A binder for this site on the ribosome hibernation promoting factor of a Leptospiraceae bacterium faced a mixed chemical problem. The target's loops and strands placed a leucine and a histidine among acidic and polar groups, so a partner had to cover hydrophobic surface while accommodating charges that would otherwise be surrounded by water.

Target sequence: MDISYHWHNVEQSDAIEDYTNKKIQKLADHFSSLMSAVVRFKVEKLDQFVELAIDADGHQFIASERDHDLYAAIDLAEEKLEKQIRRHKEKHLSKRHRPRNP

Starting nanobody: QVQLQESGGGLVQAGGSLRLSCAKSGRSSSILVMGWFRQAPGKEREFVAAIFGRGGSTNYADSVKGRFTILRDKGMNTAYLQMNSLEPEDTAVYYCAAIVPDKSDGDYELFWGQGTQVTVSS

Modelled complex:
């Protein structure tokens, strides 16, 4: 799995990347194939922002979040993506059944 | 209750340096971010710098990048603003800000200091 990180006007952090890698790995459990991800971090005043973009099984899932704590923003973005992935899988039930039966 | 006390302001000549301090006291709580804002006469309060609690990330206004450095004592509730290469345009009242978790609601509380005057003469 390929994960690319982009730090816009903010210093890179191995700890934050390690945390984000674990979150993306949890999302990868929803897919049968390799996936790639692009993660963008930005700060503005007292706020921290994250954008997670995941390409898996020919589809793209994107979520953005803001918080005063970047770890919290990452958690919120992962939660948003998980909801998008579940909705995507429900739409494909009649055409292509996957083991994650609702 | 959280209180923020600024110190270290004063009069300095252009090209000079000052170091501001902001000490948090009162309720024992983790700090999510500490930062500095400034307000010149007749202008709106503007962002200067911030330092985040987890990971230690920093953010600076474009006008101060490379000249100002924000620091925070580990394990202590104090932030510092090192201001170098000061210019007359840096003259303002500098306010410390801190964001801490609100125990009651899972929200955040924003606290401000009373401000400290920085005057840069040409």
């Amino acid at each position: 799995m390929d994960i690319s990180y982009h730090w816009h006007n903010v210093e890179q952090s191995d700890a934050i990347e390690d945390y984000t890698n674990k979150k993306i790995q949890k999302l990868a459990d929803h897919f049968s194939s390799l996936m790639s991800a692009v993660v963008r971090f930005k700060v503005e005043k007292l706020d921290q922002f994250v954008e997670l973009a995941i390409d898996a099984d020919g589809h793209q899932f994107i979520a953005s979040e803001r918080d005063h704590d970047l770890y919290a923003a990452i958690d919120l973005a992962e939660e948003k993506l998980e909801k998008q992935i579940r909705r995507h899988k429900e739409k494909h039930l009649s055409k292509r059944h996957r083991p994650r039966n609702p | 209750q959280v209180q923020l006390q600024e110190s270290g302001g004063g009069l300095v000549q252009a090209g000079g340096s000052l170091r501001l301090s902001c000490a948090k006291s009162g309720r024992s709580s983790s700090i999510l971010v500490m930062g500095w804002f400034r307000q010149a006469p007749g202008k709106e309060r503007e962002f200067v710098a911030a330092i985040f609690g987890r990971g230690g990330s920093t953010n600076y206004a474009d006008s101060v990048k490379g000249r100002f450095t924000i620091l925070r004592d580990k394990g202590m509730n104090t932030a510092y603003l090192q201001m170098n290469s000061l210019e007359p345009e840096d003259t303002a009242v500098y306010y410390c800000a801190a964001i801490v978790p609100d125990k009651s609601d899972g929200d955040y509380e924003l606290f401000w200091g009373q401000g400290t005057q920085v005057t840069v003469s040409s």

Numbering runs sequentially along each chain and follows no antibody scheme. All structures and outcomes described here came from prediction, and real binding may differ.

The nanobody initially gathered Val33, Phe37, Phe52 and Ile99 around the target's Leu46, and Leu32, Ile99 and Tyr108 around its His68. Every mutation was made in the nanobody, and each variant was compared with the parent sequence, meaning the best design up to that point.

## Variant 1: positions 54 and 57

Glycine was put in place of Arg54, and arginine in place of Ser57, both in CDR2. Arg54 had formed a salt bridge with the target's Asp69 and rested against Tyr71, while Ser57 only grazed Val10 and Gln48. The variant ranked level with the parent and was not kept. Gly54 made no stable contact, but Arg57 met the target's Val10 and Leu70 and hydrogen-bonded to Gln48, so gains may have offset losses.

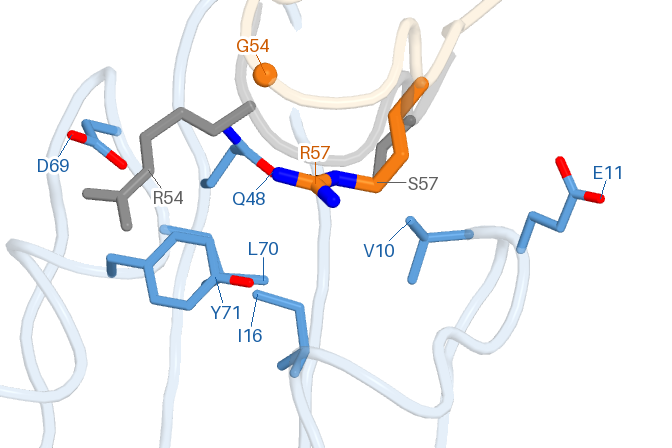
Arginine in place of Ser57 and glycine in place of Arg54 near the target's Val10, Gln48, Asp69, Leu70 and Tyr71, with old side chains gray, new ones orange and target residues blue. Here and below, any dashes link polar atoms that lie close in one sampled model; only those that persist from model to model count as bonds in the text.

## Variant 2: position 99

Valine was tried in place of Ile99, a CDR3 residue touching the target's Leu46 and His68. The mutation was predicted to be tolerated, and the parent stayed. One carbon shorter, valine kept His68 but no longer reached Leu46, a contact that appeared dispensable here.

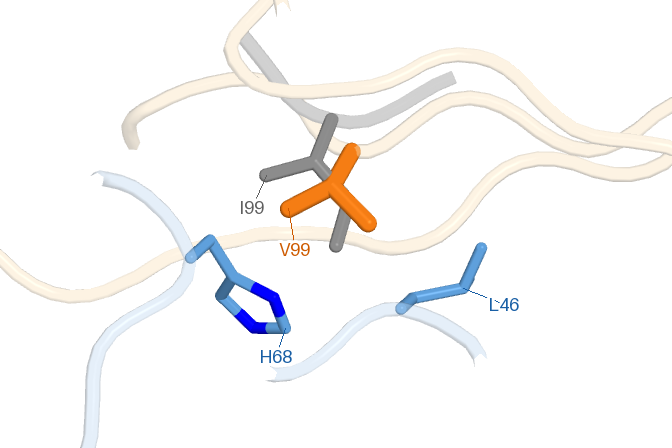
Valine in place of Ile99, with the target's Leu46 and His68.

## Variant 3: positions 57 and 108

This variant carried isoleucine in place of Ser57 and arginine in place of Tyr108. The serine had scarcely met the target, whereas the CDR3 tyrosine lay against Asp67 and His68 and hydrogen-bonded to the former. It ranked better and became the parent sequence.

Ile57 reached the target's Ile16, and Arg108 formed a salt bridge with Asp67 while still touching His68. The nanobody's Val33 and Phe52 also gained contact with His68. Added hydrophobic contact and charge pairing were both plausible causes, but neither mutation was tested alone.

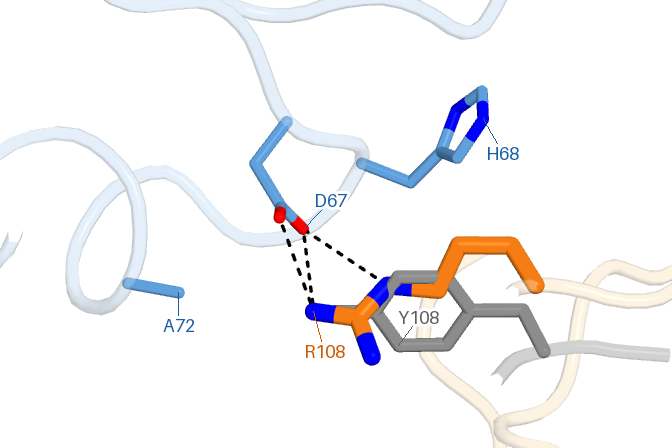
Arginine in place of Tyr108, with the target's Asp67, His68 and Ala72.

## Variant 4: positions 32 and 55

Alanine in place of Leu32 was combined with serine in place of Gly55. Leu32, in CDR1, had leaned on the target's His68, and Gly55, in CDR2, had brushed Ser13 and Tyr71. The ranking was essentially unchanged, and neither mutation was adopted. Ala32 still touched His68, Ser55 hydrogen-bonded to the target's Gln48, and Arg54 drew against Asp69. The nanobody's Val33 lost His68, perhaps cancelling those gains.

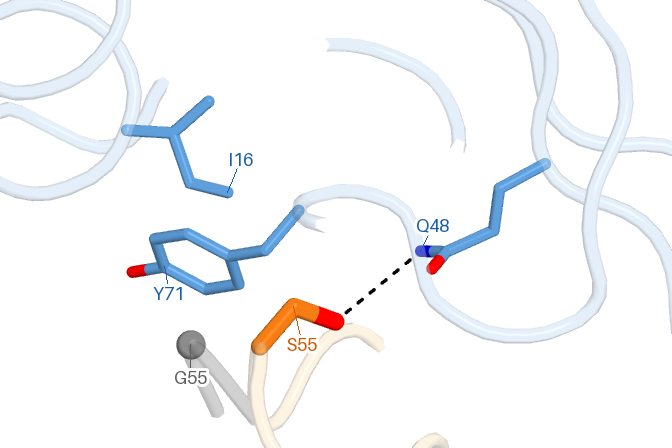
Serine in place of Gly55, with the target's Ile16, Gln48 and Tyr71.

## Variant 5: position 32

Histidine in place of Leu32 altered the same contact with the target's His68. This variant ranked worse than the parent. His32 retained the contact, while neighbouring Val33 lost it. That loss had also occurred in the tolerated alanine variant, so the likelier fault was a flat, polar ring in a position suited to aliphatic side chains.

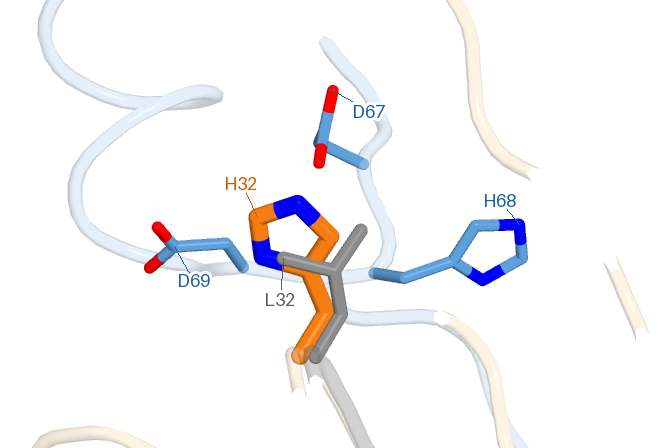
Histidine in place of Leu32, with the target's Asp67, His68 and Asp69.

## Variant 6: position 59

Methionine was introduced in place of Asn59, a CDR2 residue that touched the target's Val43 and hydrogen-bonded to the backbone of Lys45. The prediction was that this would be damaging. Met59 spread along Val43, Glu44 and Lys45, but the hydrogen bond disappeared, as did the contact between the nanobody's Val33 and His68. Broader contact probably could not repay the loss of a partner for the polar backbone.

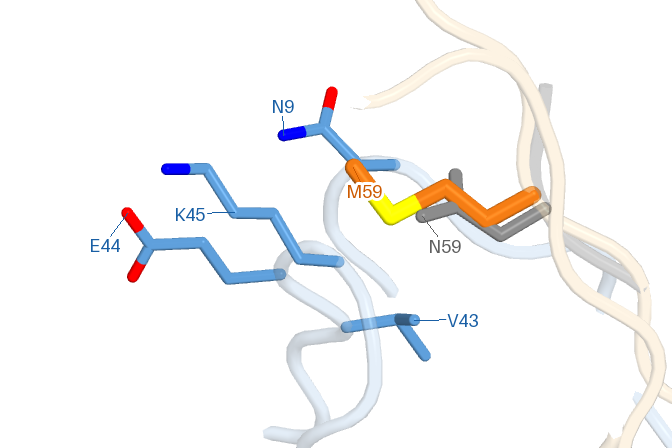
Methionine in place of Asn59, with the target's Val43, Glu44 and Lys45.

## Variant 7: position 99

Leucine in place of Ile99 moved a single methyl group in the side chain that spanned the target's Leu46 and His68. The variant ranked far worse. Leu99 touched only His68, and the nanobody's Leu32 and Val33 both lost that histidine. Valine had given up Leu46 harmlessly in an earlier parent, which suggested that shape mattered more. Isoleucine and valine branch at the beta carbon, whereas leucine branches farther out and may have disturbed its neighbours.

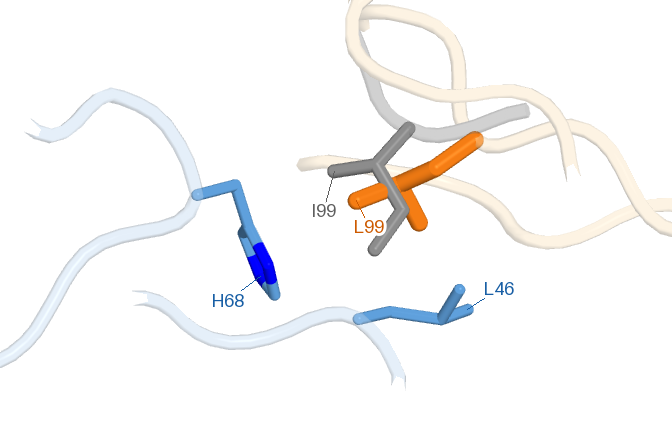
Leucine in place of Ile99, with the target's Leu46 and His68.

## Variant 8: position 33

Leucine was placed in CDR1 in place of Val33, which touched the target's Leu46 and His68. A worse ranking followed. Leu33 kept both contacts, and the nanobody's Phe47 gained one with Leu46, but Leu32 parted from His68 and Phe52 from Asp47. The extra bulk seemed to displace neighbours in an already filled space.

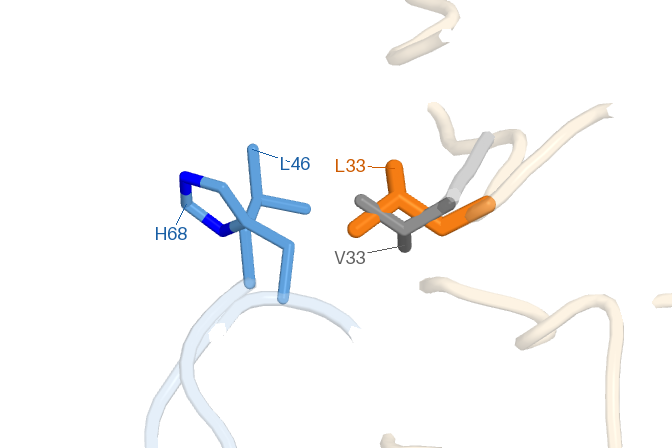
Leucine in place of Val33, with the target's Leu46 and His68.

## Variant 9: positions 50 and 54

CDR2 received aspartate in place of Ala50 and glutamate in place of Arg54. Ala50 had lightly touched the target's Lys45 and Leu46, and Arg54 had paired with Asp69 beside Tyr71. Together they were predicted to be severely damaging, and no reliable binding arrangement emerged. Glu54 might have repelled Asp69, or Asp50 might have buried a charge near Leu46, but the two effects could not be separated.

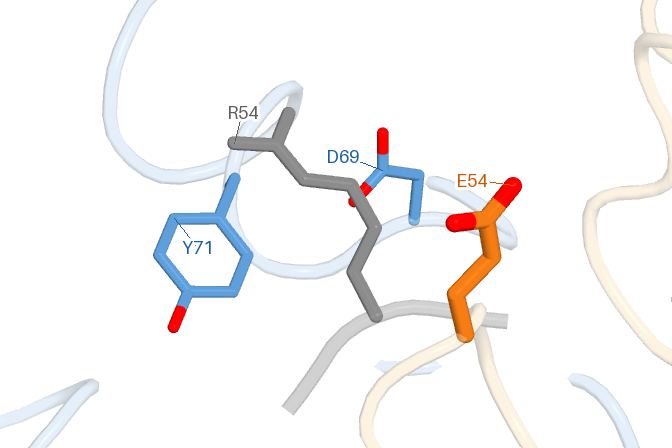
Glutamate in place of Arg54, overlaid on the parent's pose, with the target's Asp69 and Tyr71.

## Variant 10: positions 53 and 110

Alanine in place of Gly53 accompanied methionine in place of Leu110. The CDR2 glycine had no lasting target contact, and the CDR3 leucine just reached the target's Leu46. The pair ranked better and was carried forward. Ala53 remained out of contact and Met110 only skimmed Leu46, so the contacts did not explain the gain. One untested possibility was that alanine stiffened its loop.

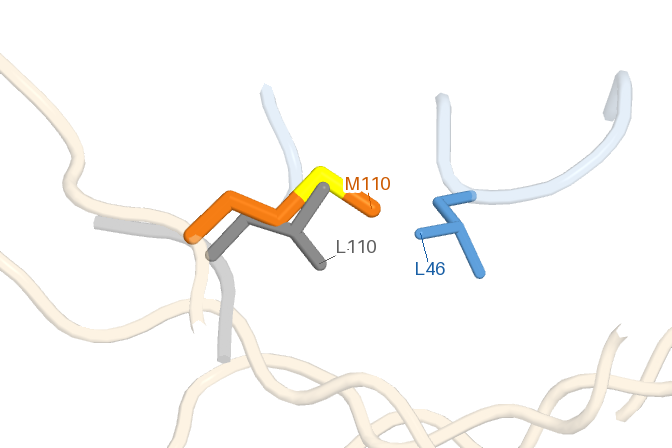
Methionine in place of Leu110, with the target's Leu46.

## Variant 11: position 55

Aspartate was tried in place of Gly55, which in this parent made only glancing contact with the target's Ile16. It was predicted to be advantageous and joined the parent sequence. Asp55 settled against Ile16 and hydrogen-bonded to Gln48, and a carboxylate is a good acceptor for a glutamine amide. Serine had also bonded to Gln48 without a net gain, though alongside another mutation, so the benefit may have depended on making both contacts.

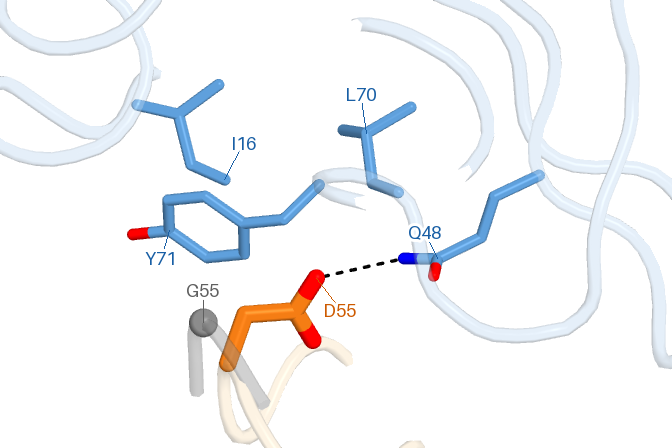
Aspartate in place of Gly55, with the target's Ile16, Gln48, Leu70 and Tyr71.

## Variant 12: positions 103 and 105

CDR3 was given arginine in place of Lys103 and threonine in place of Asp105, neither of which had held a target contact. The changes were predicted to be tolerated but were not retained. The new side chains also stayed clear of the target, which probably explained why removing a negative charge mattered little.

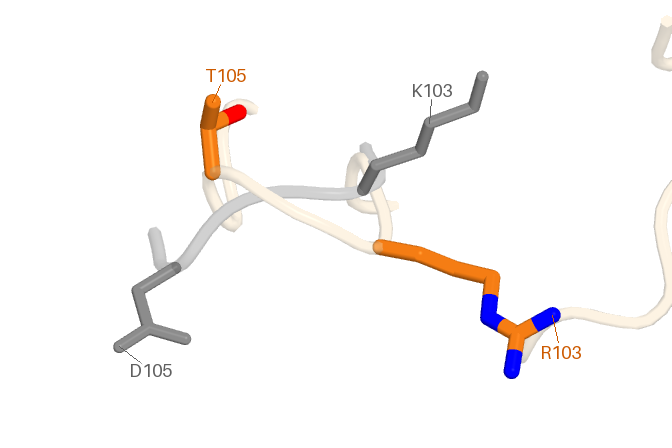
Arginine in place of Lys103 and threonine in place of Asp105, with no target residue near enough to draw.

## Variant 13: position 31

Valine in place of Ile31 shortened a CDR1 residue with no persistent target contact. The variant ranked alongside the parent, which was kept. Val31 likewise stayed off the interface, so the missing carbon presumably had little to contribute.

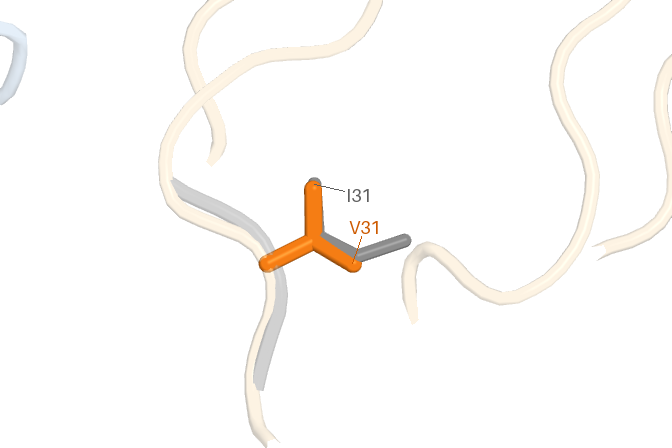
Valine in place of Ile31, with no target residue near enough to draw.

## Variant 14: positions 35 and 55

Lysine in place of Gly35 was paired with leucine in place of Asp55. Gly35, in CDR1, had been at the edge of contact with the target's Leu46, while Asp55 engaged Ile16 and Gln48. This combination ranked far worse, and the complex could not be modelled with confidence. Leucine's side chain could not hydrogen-bond to Gln48, and a long, charged lysine may not have fitted near Leu46. Either or both could have been responsible.

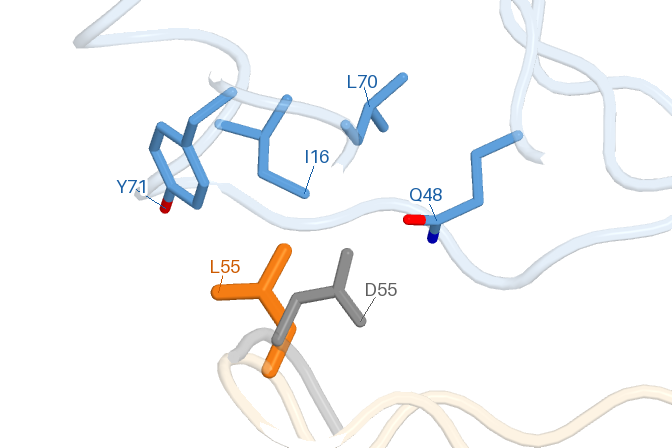
Leucine in place of Asp55, overlaid on the parent's pose, with the target's Ile16, Gln48, Leu70 and Tyr71.

## Variant 15: positions 28 and 33

In CDR1, glycine went in place of Ser28 and proline in place of Val33. Only the valine had made steady contacts, with the target's Leu46 and His68. The predicted damage was large, leaving no dependable pose. Proline restricts the backbone and lacks an amide hydrogen, so it may have distorted this contact region, although the glycine could also have contributed.

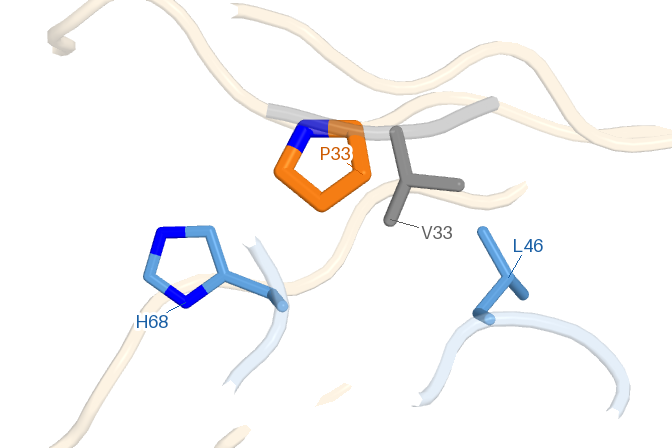
Proline in place of Val33, with the target's Leu46 and His68.

## Variant 16: position 32

Proline was tested in place of Leu32, beside the target's His68. The variant ranked far below the parent. Pro32 still touched His68, but the nanobody's Arg108 now lay near the target's Arg66, bringing like charges together. Since alanine had been tolerated, backbone constraint seemed a likelier cause than reduced size.

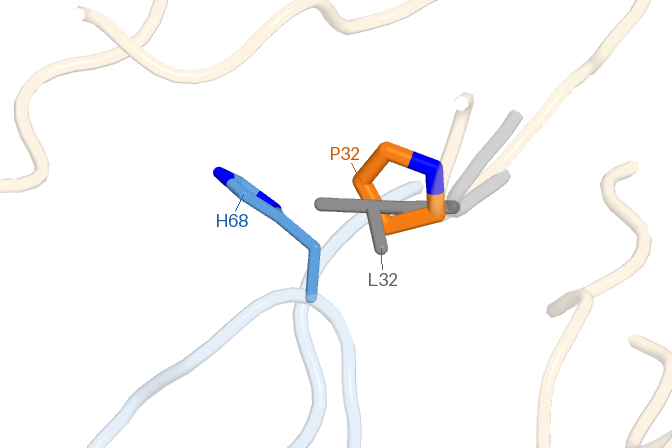
Proline in place of Leu32, with the target's His68.

## Variant 17: position 54

Lysine was put in place of Arg54, which touched the target's Tyr71 and formed a salt bridge with Asp69. The exchange was predicted to be tolerated, and arginine stayed. Lys54 reproduced these contacts, suggesting that either long, positive side chain could serve.

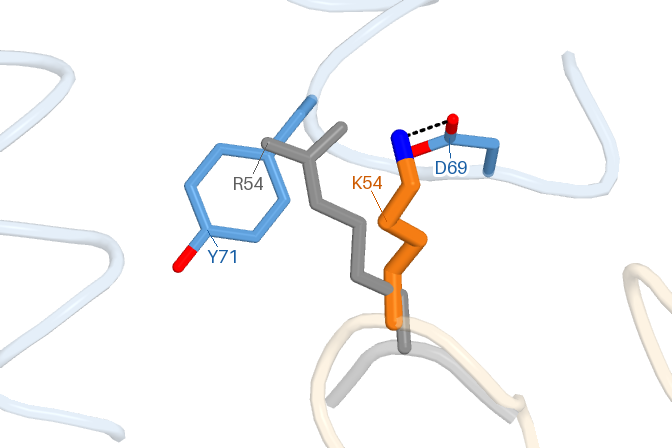
Lysine in place of Arg54, with the target's Asp69 and Tyr71.

## What the predictions favored

The best design was variant 11, which ranked far better than the start and had a confidently predicted interface. It carried Ala53, Asp55, Ile57, Arg108 and Met110.

Its sequence: QVQLQESGGGLVQAGGSLRLSCAKSGRSSSILVMGWFRQAPGKEREFVAAIFARDGITNYADSVKGRFTILRDKGMNTAYLQMNSLEPEDTAVYYCAAIVPDKSDGDREMFWGQGTQVTVSS

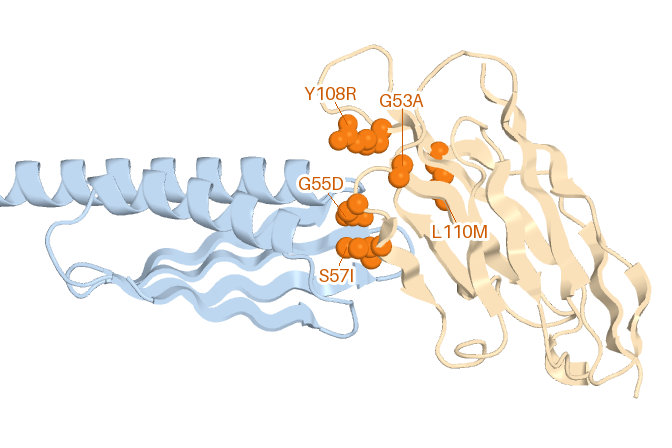
The whole final complex, with the target pale blue, the nanobody pale orange and side chains that differ from the start as orange spheres.

The predictions favored a closely fitted hydrophobic centre over the target's Leu46 and His68. This came from the nanobody's aliphatic Leu32, beta-branched Val33 and Ile99, and aromatic Phe37 and Phe52, with Phe47 covering the target's Lys45. Smaller side chains were tolerated at 32 and 99, whereas histidine or proline at 32 and leucine at 33 or 99 were disfavored.

Around that centre, the favored design matched the target's polar groups. Asn59 bonded to the backbone of Lys45, Asp55 to Gln48, and Arg108 to Asp67, while arginine or lysine at 54 paired with Asp69. Ile57 added hydrophobic contact, in the final model with the target's Val10.

The predictions argued against giving up the hydrogen bond at 59 for methionine's wider contact. Charges at 35 or 50, glutamate at 54, leucine at 55 and proline at 33 also warranted caution, although each was seen only within a damaging pair.